# Mutating a minibinder against a Listeria DsrE family protein

Target sequence: MNILLHINDAERFPMLRSNIKNLTKAEFDGTITVVANGGAVKKYYEEDERKFLEAFAERVEFIACCNSLAANHLYAEDLPPMIEIVPNGILEVVERQAEGYGYIKV

Starting binder: SAAQREATRMLEEALKKGELDLMSNLAEMMQKTAKRYGIPEDSKFGKVLQKGLEVLEAARKAAQ

The predicted pose of the binder on its target:
Amino acid sequence: MNILLHINDAERFPMLRSNIKNLTKAEFDGTITVVANGGAVKKYYEEDERKFLEAFAERVEFIACCNSLAANHLYAEDLPPMIEIVPNGILEVVERQAEGYGYIKV
Amino acid sequence: SAAQREATRMLEEALKKGELDLMSNLAEMMQKTAKRYGIPEDSKFGKVLQKGLEVLEAARKAAQ
Repeated sequence: MNILLHINDAERFPMLRSNIKNLTKAEFDGTITVVANGGAVKKYYEEDERKFLEAFAERVEFIACCNSLAANHLYAEDLPPMIEIVPNGILEVVERQAEGYGYIKV
Repeated sequence: SAAQREATRMLEEALKKGELDLMSNLAEMMQKTAKRYGIPEDSKFGKVLQKGLEVLEAARKAAQ
């Protein structure tokens, strides 16, 4: 089973971290993919989130949307190396759902 | 792929509108994609990417 965690709001990042930790504690063996839109992409640049992102870089696919980065005046070239980039986060969500991913709004 | 086609379309549109931040982010993504999958420079993807990189370089120099 493949899970897509969709986060739009930076203030929801603590819940995202909890969701990921709980899934790994439950020994969920499917894929965990995060798509960040809106202001949530700012969290990828915050130093106090860096340890979490590094700790889960091999287990979780962290994705940022080019549109959301541009809207927040953030540059993809400055992203931590584990963050993947897609052109359109909404399109990515739709395509992953069509591939059978379970959708979870954070 | 659908993501590659969308990126190409979005960069073409950003080029027309002069949206430099979006152009920069798309070009960064597309460079990584081209390297990962060996996308030819003479493909539509590759040609649009090259055009974006040229415009971004010109804009960088103009700001100096």

All structures and binding outcomes here are computational predictions, not measurements.

## Design 1: L to V at position 26

Would this mutation help or hurt the interaction with the target?

Result: It is predicted to hurt. In the starting binder, our first reference, L26 on helix 2 rests against target C66 and P87. The variant cannot be placed reliably, so the idea that valine is too short remains an inference.

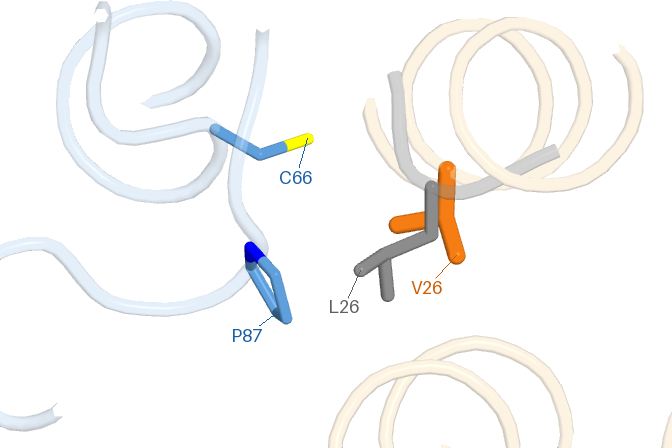
L to V at position 26, with the old side chain gray, the new one orange and target C66 and P87 blue. Only one of the repeated predictions is pictured each time, with dashes for its possible hydrogen bonds; a bond that most other predictions lack is treated as absent in the text.

## Design 2: E to K at position 28

How does this charge reversal on helix 2 affect binding?

Result: Unfavourably, as predicted binding suffers. Binder E28 touches target A76 and the similarly charged E77. Lysine removes that repulsion but keeps only the A76 contact. Binder K32 gains a salt bridge to target E84, but contacts lost by binder D21 and N25 may outweigh it.

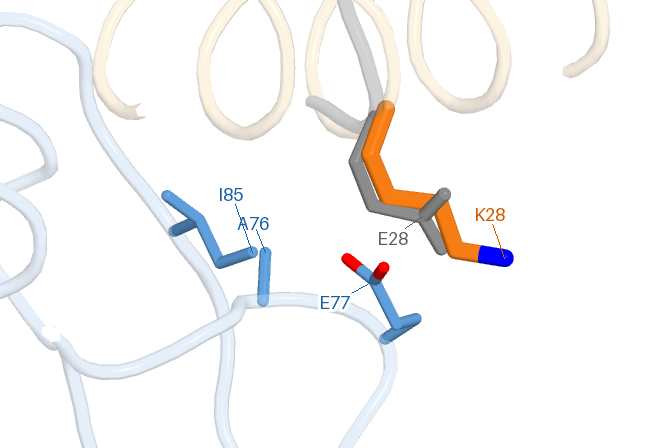
E to K at position 28, with target A76, E77 and I85.

## Design 3: A to K at position 3, E to Q at position 6

Does this helix 1 pair hold the target more firmly than the reference?

Result: No, about as firmly in the prediction, so neither is kept. Binder K3 forms a salt bridge with target E92, though near the positive R96, while binder Q6 lacks glutamate's hydrogen bond to target N88. Gain and loss may cancel.

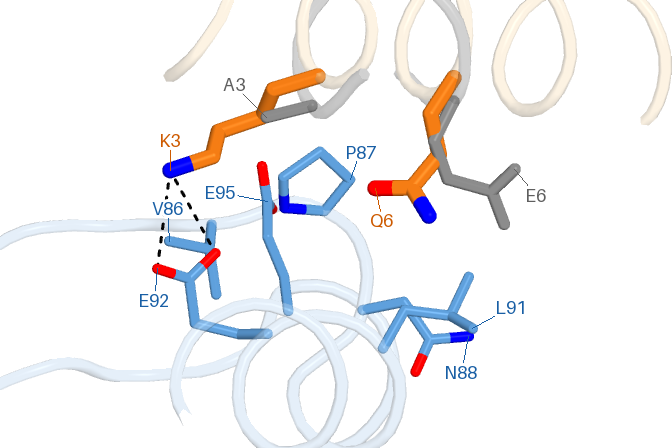
A to K at position 3 and E to Q at position 6, with target residues including P87, N88 and E92.

## Design 4: L to F at position 26

Does this variant bind less or more avidly than the reference?

Result: Far less avidly, as modelled. No dependable bound arrangement emerges to explain why, but the rigid ring may not fit where leucine meets target C66 and P87.

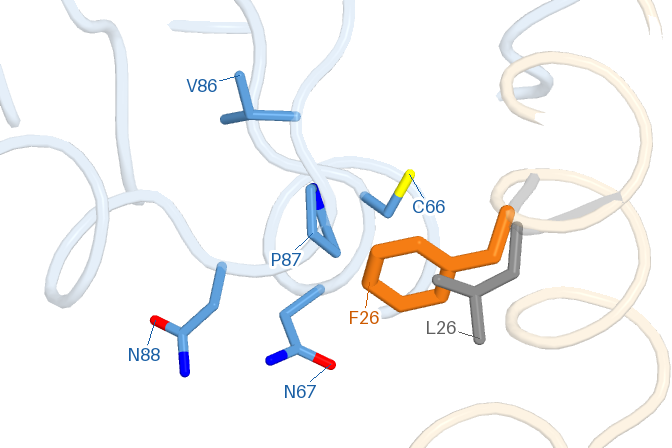
L to F at position 26, overlaid on the earlier pose, with target residues including C66 and P87.

## Design 5: E to F at position 28

Would this variant bind less well than the reference?

Result: No, it is predicted to bind better and becomes the reference. Binder F28 keeps contact with target A76 and E77 without the repulsion, and reaches the hydrophobic I85. Binder M29 also meets target C66. Since lysine did not help here, the added nonpolar contact probably matters more than losing the negative charge.

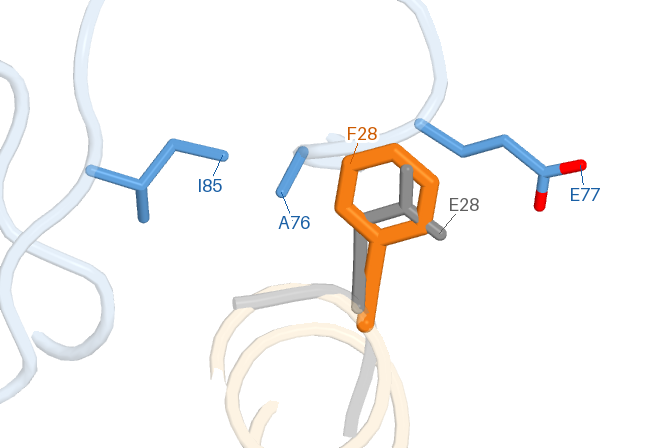
E to F at position 28, with target A76, E77 and I85.

## Design 6: E to K at position 6, F to Y at position 28

Is this pair better, worse or tied with the reference?

Result: Worse in predicted binding. Binder Y28 touches the same residues as phenylalanine. Binder K6 trades its contacts with target P87 and N88, including the hydrogen bond, for a salt bridge to E95, and binder D21 loses target Y75. This design cannot separate the two mutations' effects.

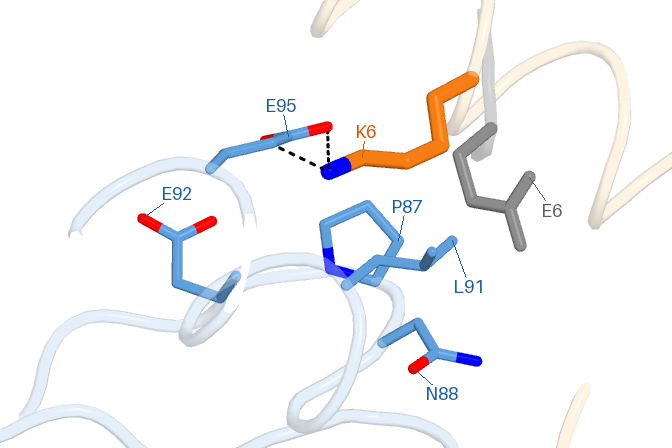
E to K at position 6, with target residues including N88, L91 and E95.

## Design 7: A to V at position 7

Would valine on helix 1 help or hurt?

Result: It is expected to hurt greatly. Like alanine, it touches target P87, but binder E6 loses its contact with that proline and its hydrogen bond to target N88. The branched side chain may nudge the helix out of place.

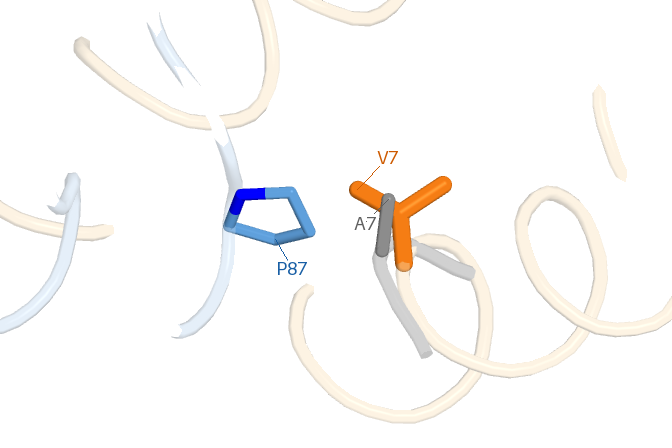
A to V at position 7, with target P87.

## Design 8: M to I at position 10

What is the effect of isoleucine here?

Result: Very unfavourable for computed binding. Binder M10, on helix 1, lies against target P87. Stiffer, branched isoleucine may not reproduce that fit, although the variant's placement is too uncertain to tell.

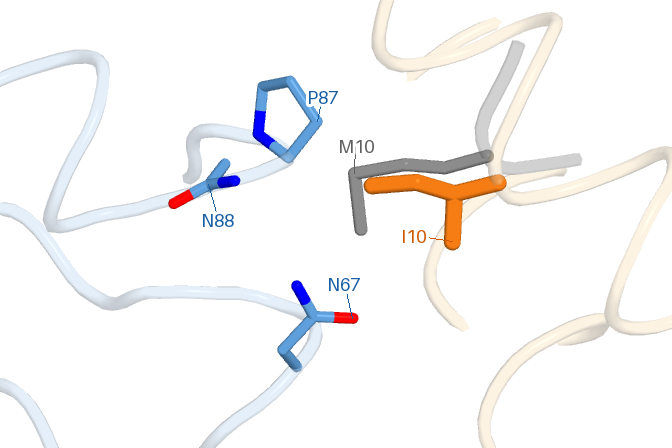
M to I at position 10, with target N67, P87 and N88.

## Design 9: A to M at position 7

Does methionine leave the target more firmly bound?

Result: No, far less firmly, by prediction. Contact with target P87 survives, but the hydrogen bonds from binder E6 to target N88 and binder D21 to target H73 disappear. Together with valine, this suggests that position 7 has little room for a larger side chain, even a flexible one.

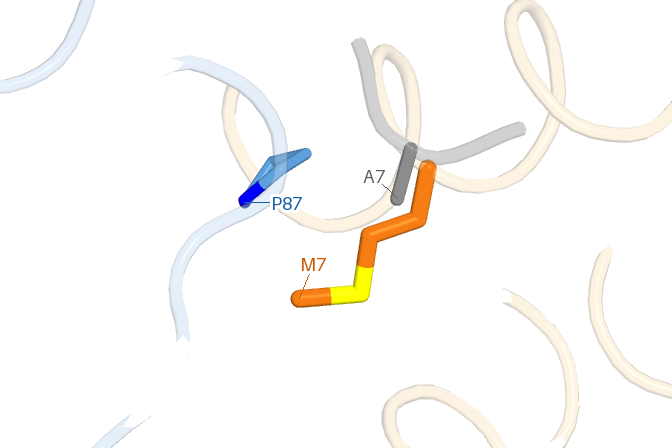
A to M at position 7, with target P87.

## Design 10: N to Y at position 25

Is the target bound less or more avidly with tyrosine?

Result: Much less avidly, according to the prediction. Binder N25, on helix 2, hydrogen bonds to the backbone of target L74 and A76. A bulky ring probably cannot replace that compact amide, though no trustworthy pose is available to confirm this.

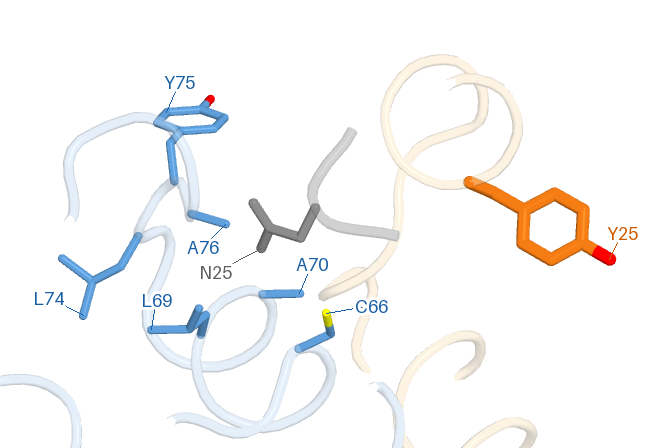
N to Y at position 25, overlaid on the earlier pose, with target residues including L74, Y75 and A76.

## Design 11: A to R at position 3, M to Y at position 29

Would this pair bind less well than the reference?

Result: No, modelled binding improves, and both mutations are carried forward. Where alanine only grazes target P87, binder R3 forms salt bridges with target E92 and E99, despite the nearby R96. Binder Y29 lies along the target strand at I85, V86 and P87, although binder positions 22, 26 and 29 lose target C66. Either mutation, or both, could supply the gain.

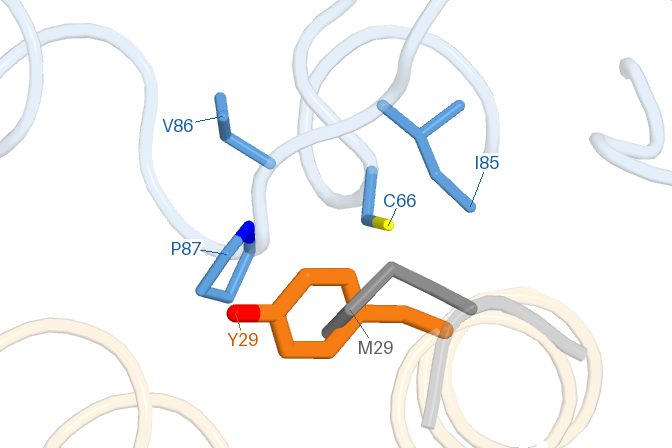
M to Y at position 29, with target C66, I85, V86 and P87.

## Design 12: Q to E at position 31

Better, worse or a tie?

Result: A predicted tie, and the reference stays. Neither side chain at this helix 2 position keeps in contact with the target, which probably explains why the added charge matters little.

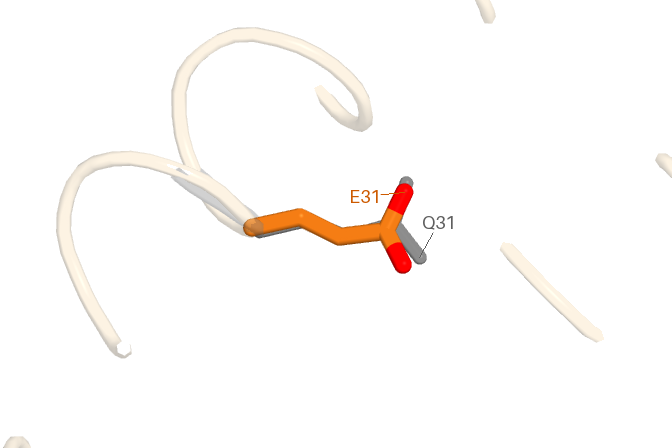
Q to E at position 31, with no target residue near enough to draw.

## Design 13: E to K at position 6

Would this mutation help or hurt on its own?

Result: It hurts predicted binding. Lysine still touches target L91 but loses N88, and a new salt bridge from binder R3 to target E95 apparently does not compensate. A likely reason is that lysine cannot accept a hydrogen bond as glutamate does.

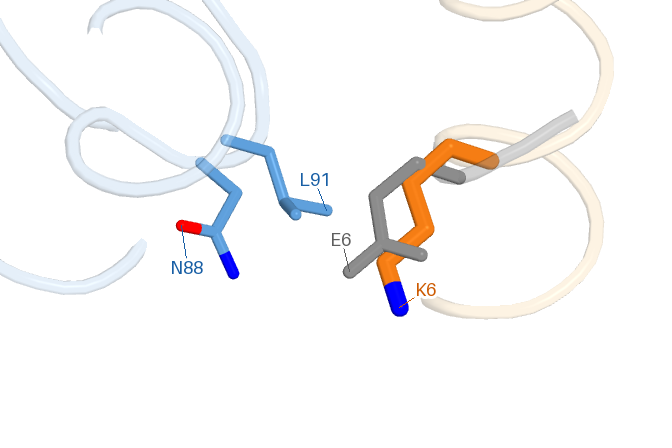
E to K at position 6, with target N88 and L91.

## Design 14: N to A at position 25, K to A at position 61

How do these two alanines affect binding?

Result: Computed binding suffers greatly. Binder A25 retains only target C66, losing both backbone hydrogen bonds, and binder E6 lets go of target N88. New hydrogen bonds from binder S24 and K32 do not make up the difference. Position 61, on helix 3, makes no lasting target contact, so position 25 is the likelier cause, though it is not isolated.

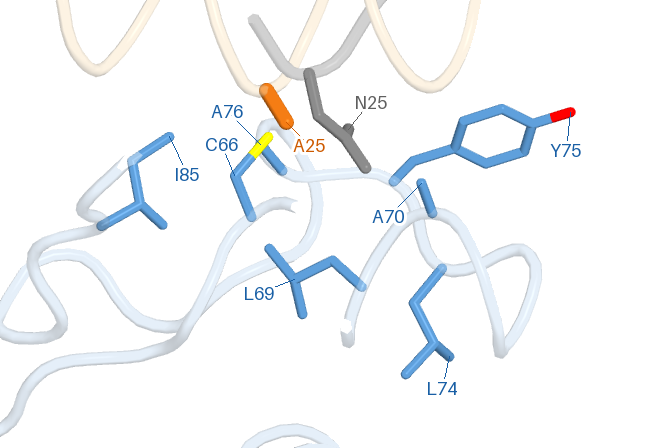
N to A at position 25, with target residues including C66, L74 and A76.

## Design 15: A to L at position 2

Does leucine give a firmer hold than the reference has?

Result: No, the predicted hold is about as firm, and alanine stays. Leucine, at the start of helix 1, makes fuller contact with target L91 and E95. The contacts do not explain why this brings no benefit.

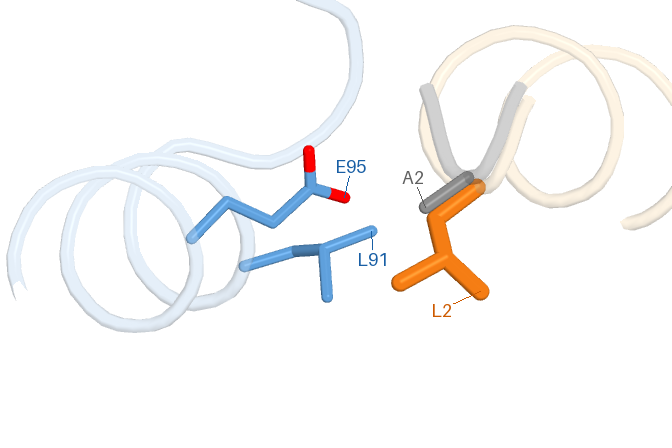
A to L at position 2, with target L91 and E95.

## Design 16: D to I at position 21

Does this helix 2 variant bind less or more avidly?

Result: More avidly, as computed, and it becomes the reference. Binder D21 hydrogen bonds to target H73 and Y75. Isoleucine gives up those bonds and nestles against target A70, H73 and Y75. A methyl group and two rings may suit a nonpolar partner better than a charge that must shed water to reach them.

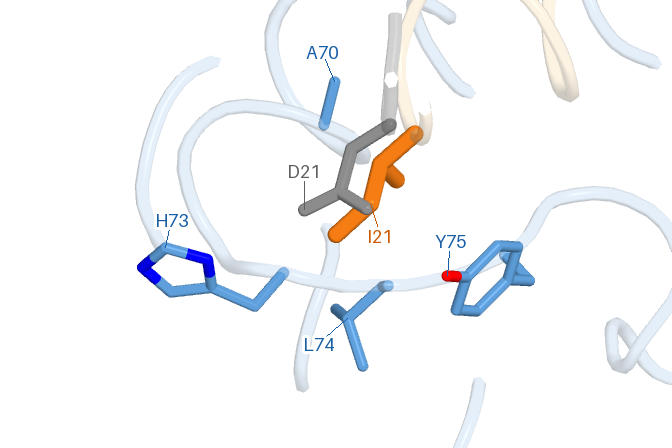
D to I at position 21, with target A70, H73, L74 and Y75.

## Design 17: R to Q at position 36

Would this variant bind less well than the reference?

Result: No, it is expected to bind about as well, and arginine stays. Glutamine loses the salt bridge from helix 2 to target E84, which suggests that this pairing contributes little.

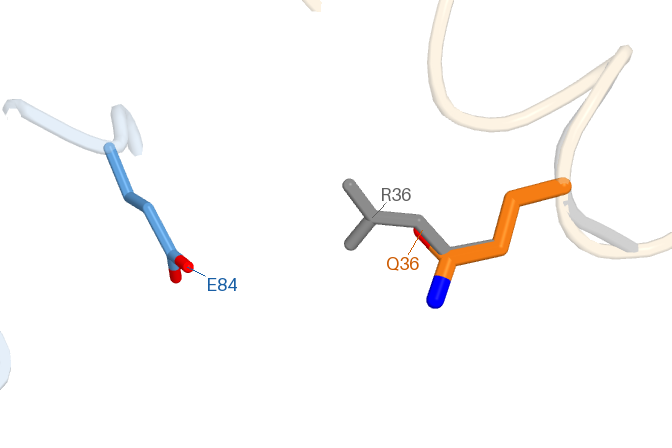
R to Q at position 36, with target E84.

## The overall best design

Design 16 ranks highest, with far better predicted binding than the start. It carries A to R at position 3, D to I at position 21, E to F at position 28 and M to Y at position 29.

Final binder: SARQREATRMLEEALKKGELILMSNLAFYMQKTAKRYGIPEDSKFGKVLQKGLEVLEAARKAAQ

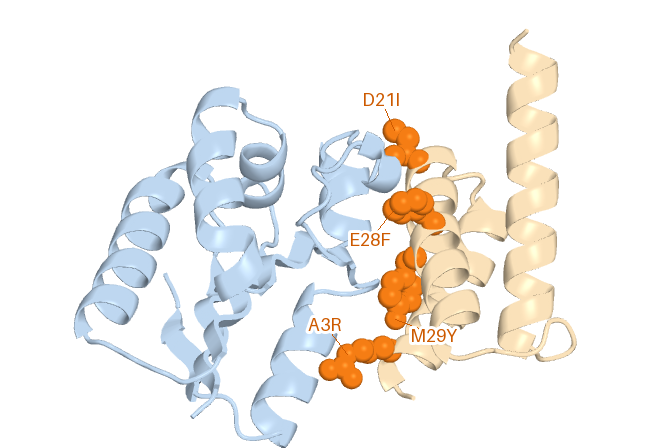
The final complex, with the target pale blue, the binder pale orange and side chains that differ from the start as orange spheres.

## What this target wants from a binder

On binder helix 2, the predictions favor nonpolar and aromatic side chains around one polar anchor: N25, whose amide bonds to the backbone of target L74 and A76. They prefer isoleucine at position 21, against target A70, H73 and Y75, and phenylalanine at position 28, reaching target I85. At position 26, leucine beats both smaller valine and larger phenylalanine.

On helix 1, they favor small A7 and flexible M10 against target P87, and E6 bonding to target N88. Binder R3, facing the acidic target E92 and E99, and binder Y29, along the target strand, are supported only as a pair.

The predictions argue against extra bulk at position 7, isoleucine at 10, lysine at 6 or 28, and replacing N25. The mutations tried at positions 2, 31 and 36 make little difference, even where a contact is gained or a salt bridge lost.